Side-chain replacements in a minibinder designed against Gloeobacter Gll3034

The target was the Gll3034 protein from Gloeobacter.

Target sequence: MLPVIDTARLQLRPLVLADEDELCALWSDPEVVRYTSETPLAREVVQEMTRRWVQYNQHSGHGAWAIAVRESGAFAGYCFLRFLQETPDTELGYGLGKPFWGRGYMSETVRAVLDYGLGMGLTRIVAAAMPENVASWRVMERCGMRYEGIKEYKASSGKCYMDKYYAIESSFAAIGQTQP

Starting binder sequence: MSDYIFDLNDPEERKEYEEAVEKVAKKLKEIYTEEQLKDRRFFYFLFKLLGLPKNDLWDQLKK

All structures and effects on binding were computed, reflecting a prediction model's assessment of the interface rather than any measurement.

1. With R41Y/L50I, predicted affinity decreased. In the parent (the best design so far), R41 of binder helix 3 lay against target T36, M130 and Y161, hydrogen-bonded to the M162 backbone and formed a salt bridge with D163. Binder L50 rested on target E48 and M49. The variant could not be placed reliably. Tyrosine cannot supply the salt bridge, a plausible cost, although the branched isoleucine may also have fitted poorly.

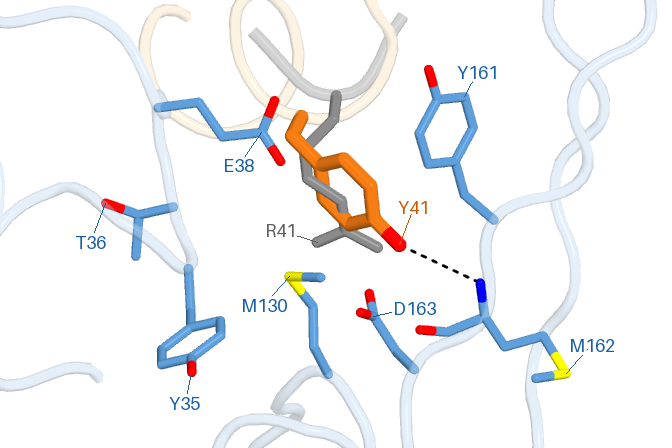
R41Y near target Y161, M162 and D163, with the old side chain in gray, the new one in orange and target residues in blue. Only one of the repeated predictions is pictured each time, with dashes for its possible hydrogen bonds; some don't hold up in repeat predictions, and the text doesn't count them.

2. Y32F/L49M underperformed in silico, and its binding mode was uncertain. The binder's loop residue Y32 had touched target T39 and V45 and hydrogen-bonded to the A42 backbone, a bond phenylalanine's side chain cannot make. Binder L49, in helix 3, had occupied a hydrophobic patch of target W27, M49, W53 and F80. The two effects could not be separated.

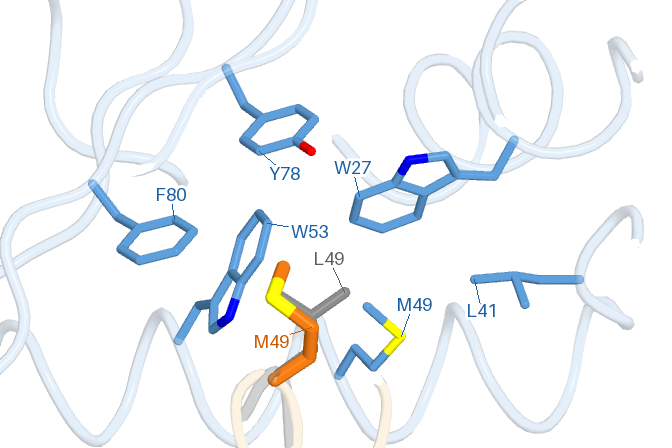
Binder L49M among target W27, M49, W53 and F80.

3. F45V/L50A/L52P weakened the modelled interaction. In the parent, binder F45 covered target T36 and S37, L50 met target E48 and M49, and loop residue L52 leaned on target R52. No dependable arrangement emerged for the variant. Shrinking F45 and L50 probably stripped nonpolar surface from helix 3, while proline may have constrained the following loop.

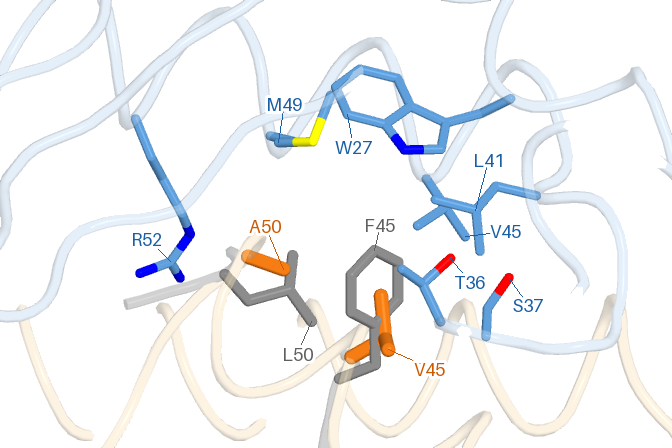
Binder F45V/L50A with target T36, S37, M49 and R52.

4. A20L/L49M raised predicted affinity greatly and became the parent. A20 in binder helix 1 had made no consistent contact, whereas leucine reached target R52. Binder M49 kept target W27, M49 and F80 and the backbone hydrogen bond to W53, exchanging side-chain contact with W53 for Y78. Flexible methionine may suit this aromatic pocket, and leucine can shelter arginine's aliphatic stem. Neither was tested alone, but the result made Y32F the likelier liability in trial 2.

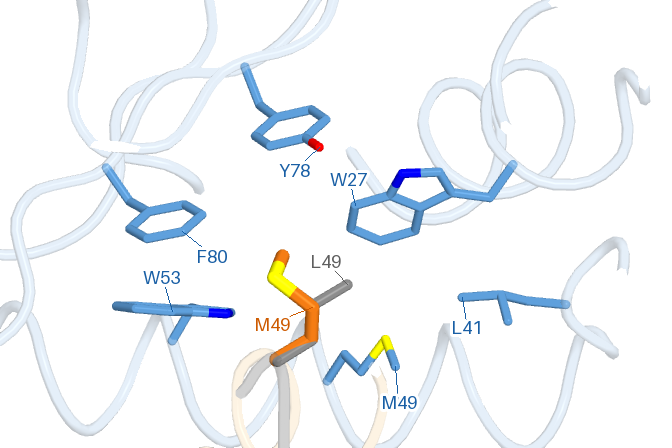
Binder L49M beside target W27, M49, Y78 and F80.

5. I31N/L52Q was computed to be unfavorable. At the end of binder helix 1, N31 still met target A42, and Q52, like the leucine before it, only grazed target R52. Binder K23 gained a salt bridge with target E48, but binder F42 lost target L41. Placing polar amides at two hydrophobic positions may have made their burial less rewarding.

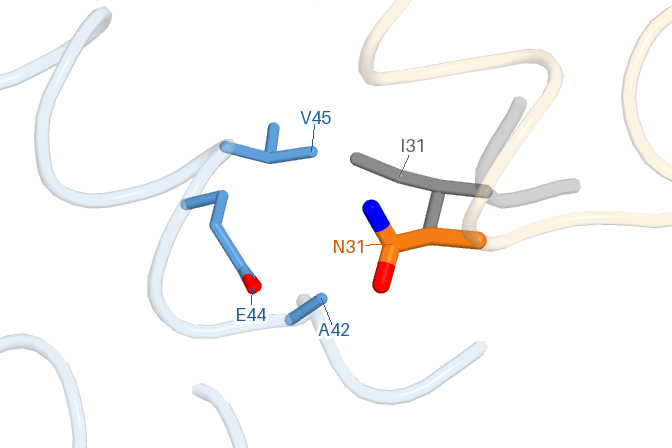
Binder I31N next to target A42, E44 and V45.

6. Predicted affinity fell with F6L/K38V. Binder F6 had brushed target R52, and K38 in helix 2 had made a backbone hydrogen bond to target S156; neither new residue held a contact. Binder Y4 also left target Y56, and binder R41 lost a hydrogen bond to target Y153. Valine retains the same backbone groups, so a local shift probably broke the S156 bond.

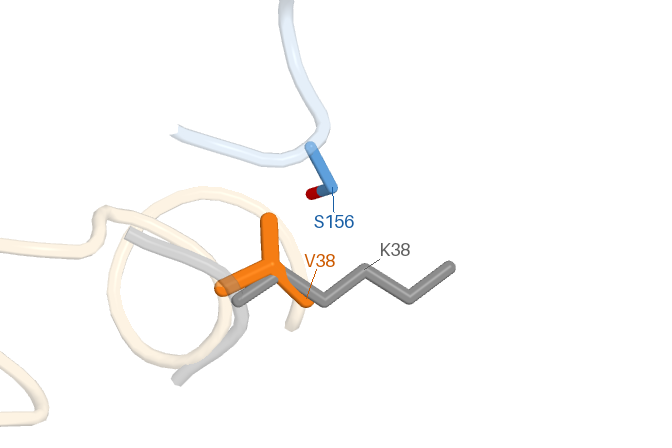
Binder K38V near target S156.

7. I5H/D39N left the modelled interaction essentially unchanged, and the parent was retained. In the binder's N-terminal loop, histidine gave up the contacts of I5 with target Q55 and H59. Binder N39 turned a like-charge approach to target E38 into a hydrogen bond. A nonpolar loss and an electrostatic gain may have cancelled.

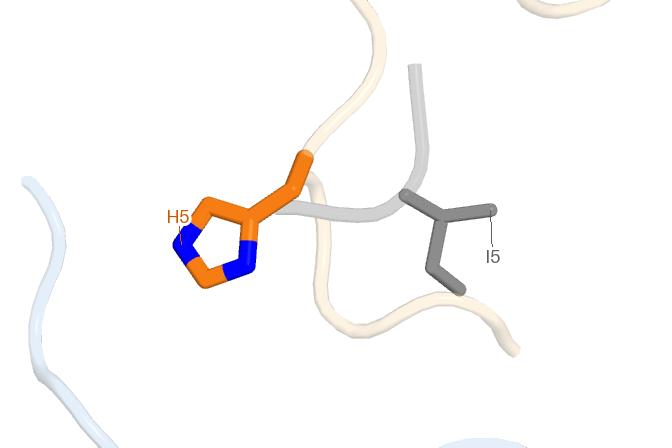
Binder I5H, with the old binder superimposed on the new pose and no target residue near enough to draw.

8. L52F/P53L outperformed the parent in silico and was carried forward. In the loop after binder helix 3, F52 lay against target R52, which leucine had only skimmed, and L53 kept proline's contact with target Q85. Binder Y32 added a hydrogen bond to the target P40 backbone and binder F45 reached target M49, though binder K48 lost some contacts. An aromatic face suits arginine, and removing proline may have let the loop settle.

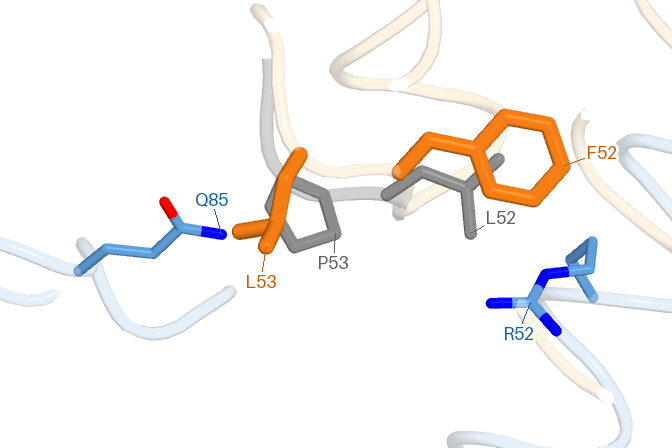
Binder L52F/P53L with target R52 and Q85.

9. The modelled interaction weakened with F52M/L53P. Binder M52 still met target R52, but the restored proline made only marginal contact with target Q85. Binder L20, L28 and F45 lost target R52, V45 and W27, respectively. Together with trial 8, this suggested that the F52/L53 pair helped seat the wider interface, without showing which residue mattered more.

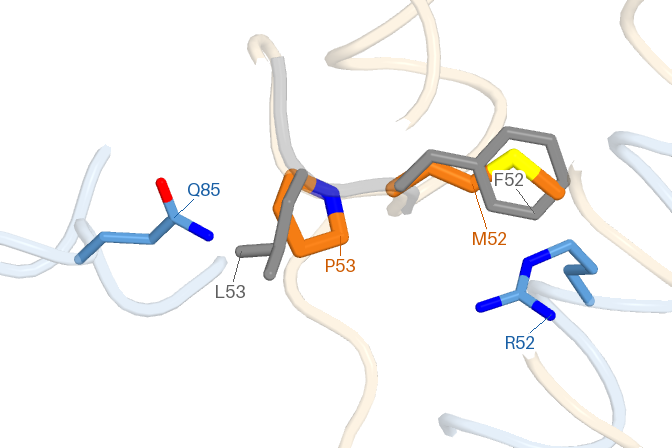
Binder F52M/L53P with target R52 and Q85.

10. D39P/L46F sharply decreased predicted affinity. Proline removed the hydrogen bond from binder D39 to target Y161 and only skirted A155, S157 and Y161. In helix 3, F46 pressed on target L41, V45 and M49, where leucine had made light contact. Meanwhile, binder L28 lost target V45, and binder Y32 and G51 lost hydrogen bonds to target P40 and R52. The larger ring may have displaced its neighbours, or proline may have distorted the approach to helix 3.

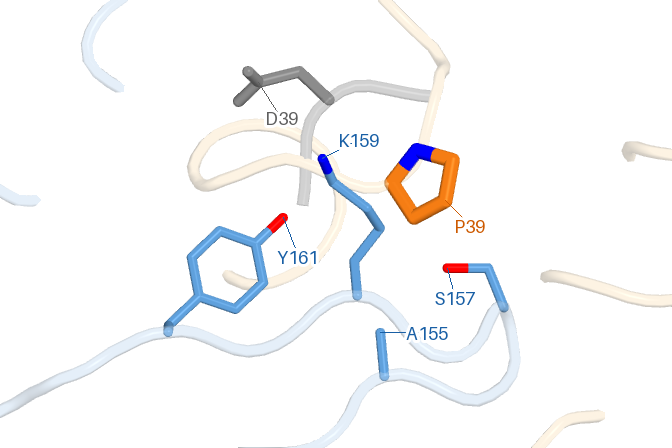
D39P near target A155, S157, K159 and Y161, with the old binder overlaid on the new pose.

11. M1L/D3H/Y44D was computed to be favorable and became the parent. Binder M1 had lightly touched target F83 and L84, and binder D3 had rested on F83. None of the new residues contacted the target consistently, nor had Y44 in helix 3. Binder G51 and F52 also lost their interactions with target R52. The contacts did not explain the improvement.

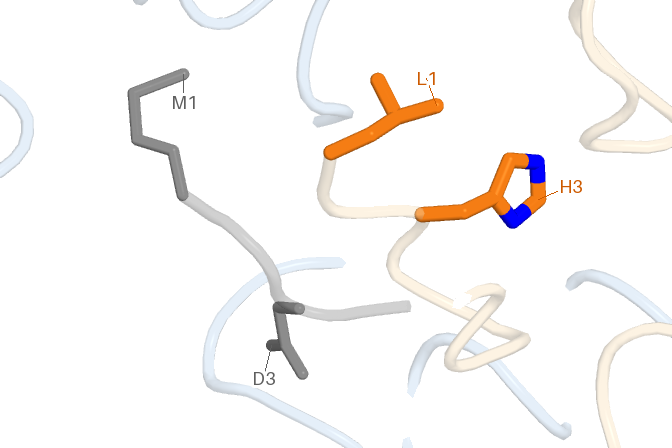
Binder M1L/D3H, with the old binder laid over the new pose and no target residue within drawing range.

12. Y4F/V24L/L50S underperformed in silico. Binder F4 lost the contacts tyrosine had made with target Y56 and F83, and L24 in helix 1 met target E48 more loosely than valine had. Binder S50 kept target M49 and gained a backbone hydrogen bond to Y56, but left E48. Binder F45 also lost target M49, and binder D39 lost a salt bridge with target K159. Reduced nonpolar coverage of the target helix was one possible cause.

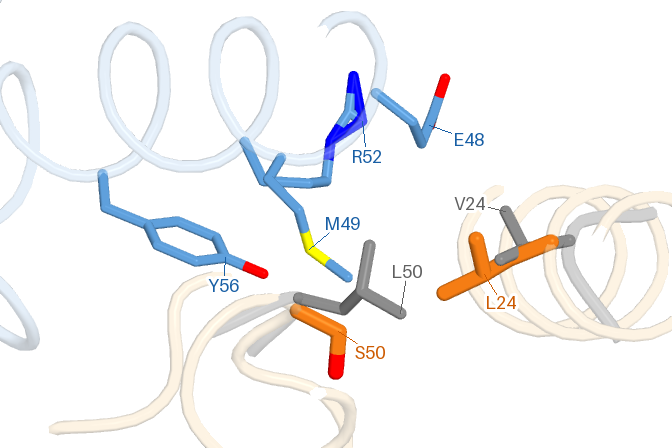
Binder L50S/V24L facing target E48, M49, R52 and Y56.

13. Y4F/L46F made the modelled interaction much weaker. Binder F4 kept target Y56 but not F83. Binder F46 bore on target L41 and V45, while binder F42 lost L41 and binder Y32 again lost its hydrogen bond to the target P40 backbone. The resemblance to trial 10 pointed to crowding by F46, although that replacement was never tested alone.

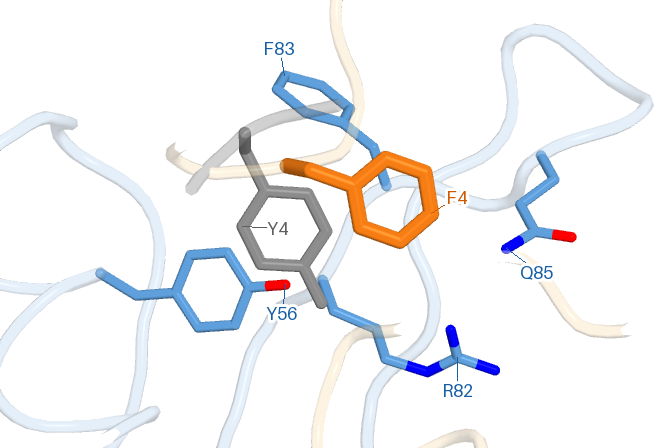
Binder Y4F near target Y56, R82, F83 and Q85.

14. Predicted affinity dropped steeply with F6L/F45K/L46Q, and the complex could not be modelled with confidence. Binder F45 had spanned target W27, T36, S37, L41 and M49. Binder L46 had bordered target L41, V45 and M49, and binder F6 had grazed target R52. A charge and an amide on the hydrophobic face of helix 3 were probably costly to bury.

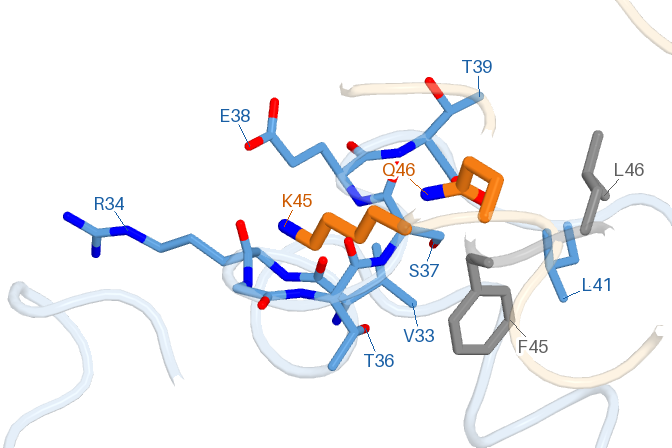
Binder F45K/L46Q near target T36, S37 and L41, with the variant placed on the earlier design's pose.

15. Y4F/I5T increased predicted affinity and was adopted as the parent. Binder F4 now nestled against target R52, W53 and Y56, rather than Y56 and F83. Binder T5 preserved isoleucine's contacts with target Q55 and Y56 and added a hydrogen bond to R52. Binder H3 reached target Q85, and binder F6 and G51 engaged target R52. Threonine's hydroxyl may have anchored the N-terminal loop. Y4F had also appeared in two weaker variants, so any benefit from it seemed to depend on context.

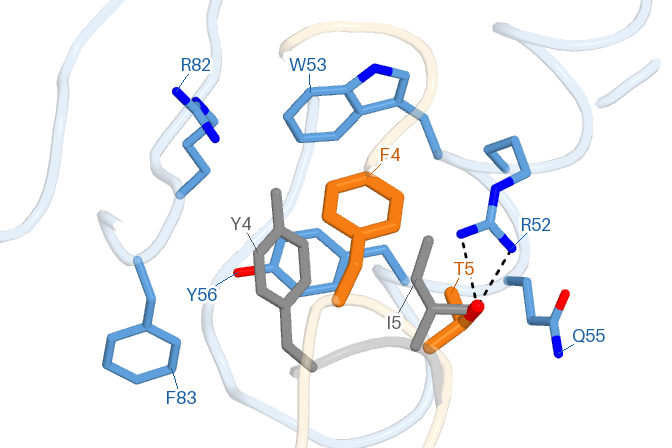
Binder I5T/Y4F against target R52, W53, Q55 and Y56.

16. F45W/M49E was computed to be strongly unfavorable and yielded no trustworthy binding geometry. Binder M49 had filled the pocket of target W27, M49, W53 and F80, with binder F45 alongside. Burying a carboxylate there would be expected to carry a heavy desolvation penalty, and tryptophan may also have been too large for its site.

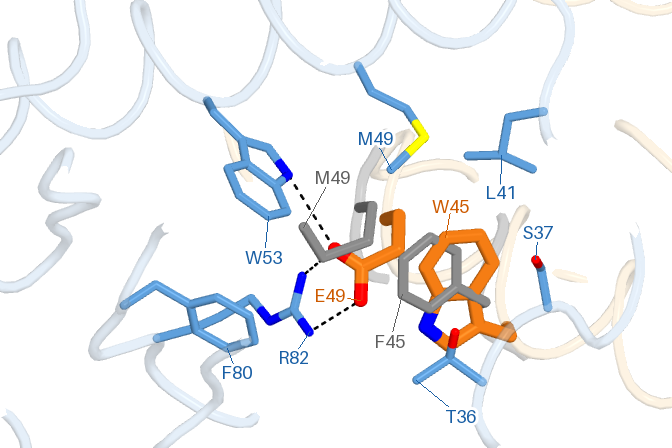
Binder F45W/M49E with target T36, S37, M49, W53 and F80.

17. T5I/L46A/K54L fell far behind the parent in silico. Binder I5 retained target Q55 but lost Y56 and the R52 hydrogen bond, and binder F4 withdrew from target W53 and Y56. Binder A46 and L54, the latter in helix 4, lost the light contacts of their predecessors. The changes supported an anchoring role for T5, though truncating L46 may also have left a gap.

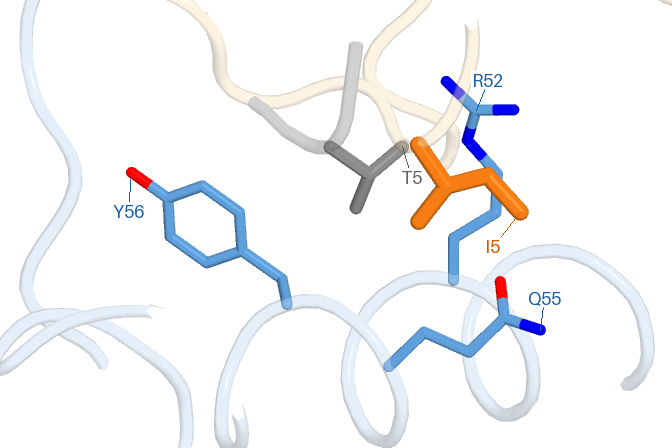
Binder T5I beside target R52, Q55 and Y56.

18. F4L/M49Y/F52V greatly weakened the modelled interaction. Binder L4 lost the contacts of F4 with target R52, W53 and Y56, while binder V52 kept a backbone hydrogen bond to target Q85. Binder Y49 retained the pocket contacts and added a hydrogen bond to target Y78, but binder L28 lost target V45. Loss of the F4 ring was a plausible cause, as was strain from the bulkier Y49.

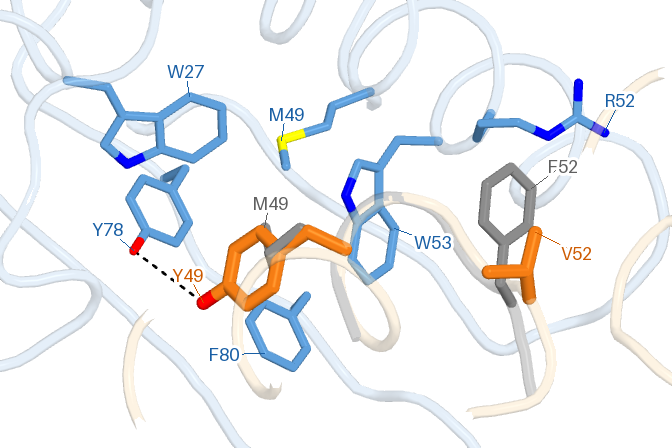
Binder M49Y/F52V with target W27, R52, W53, Y78 and F80.

The best design came from trial 15 and carried M1L/D3H/Y4F/I5T/A20L/Y44D/L49M/L52F/P53L. Its interface was modelled with confidence, and its predicted affinity was far above that of the starting binder.

Final binder sequence: LSHFTFDLNDPEERKEYEELVEKVAKKLKEIYTEEQLKDRRFFDFLFKMLGFLKNDLWDQLKK

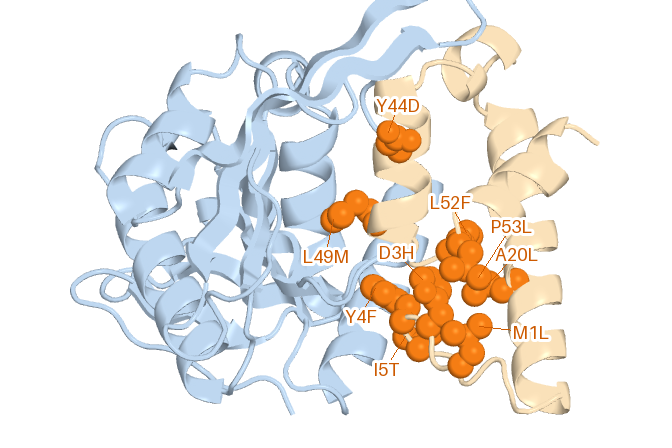
The final complex, with the target in pale blue, the binder in pale orange and side chains that differ from the start as orange spheres.

The predictions favored a hydrophobic face on binder helix 3: methionine at 49 in the pocket of target W27, M49, W53 and F80, phenylalanines at 42 and 45 over the T36–L41 loop, and leucines at 46 and 50 against the target helix bearing V45 and M49. Around target R52 and Y56, they favored phenylalanine at binder position 4, a small hydrogen-bonding threonine at 5 and leucine at 20. The binder's F52/L53 pair was preferred near target Q85.

Polar contacts flanked this core in the best model. Binder Y32 hydrogen-bonded to the target backbone at P40 and A42, and binder D39, R41 and K48 paired with target K159, D163 and E91, respectively, although asparagine appeared tolerable at 39.

Because replacements were always combined, the lessons for single positions remain inferences. The predictions argued against charged or polar residues on the hydrophobic face, changes in bulk at binder positions 45 and 46, proline at 39, 52 or 53, and loss of the Y32 hydroxyl or the R41 charge.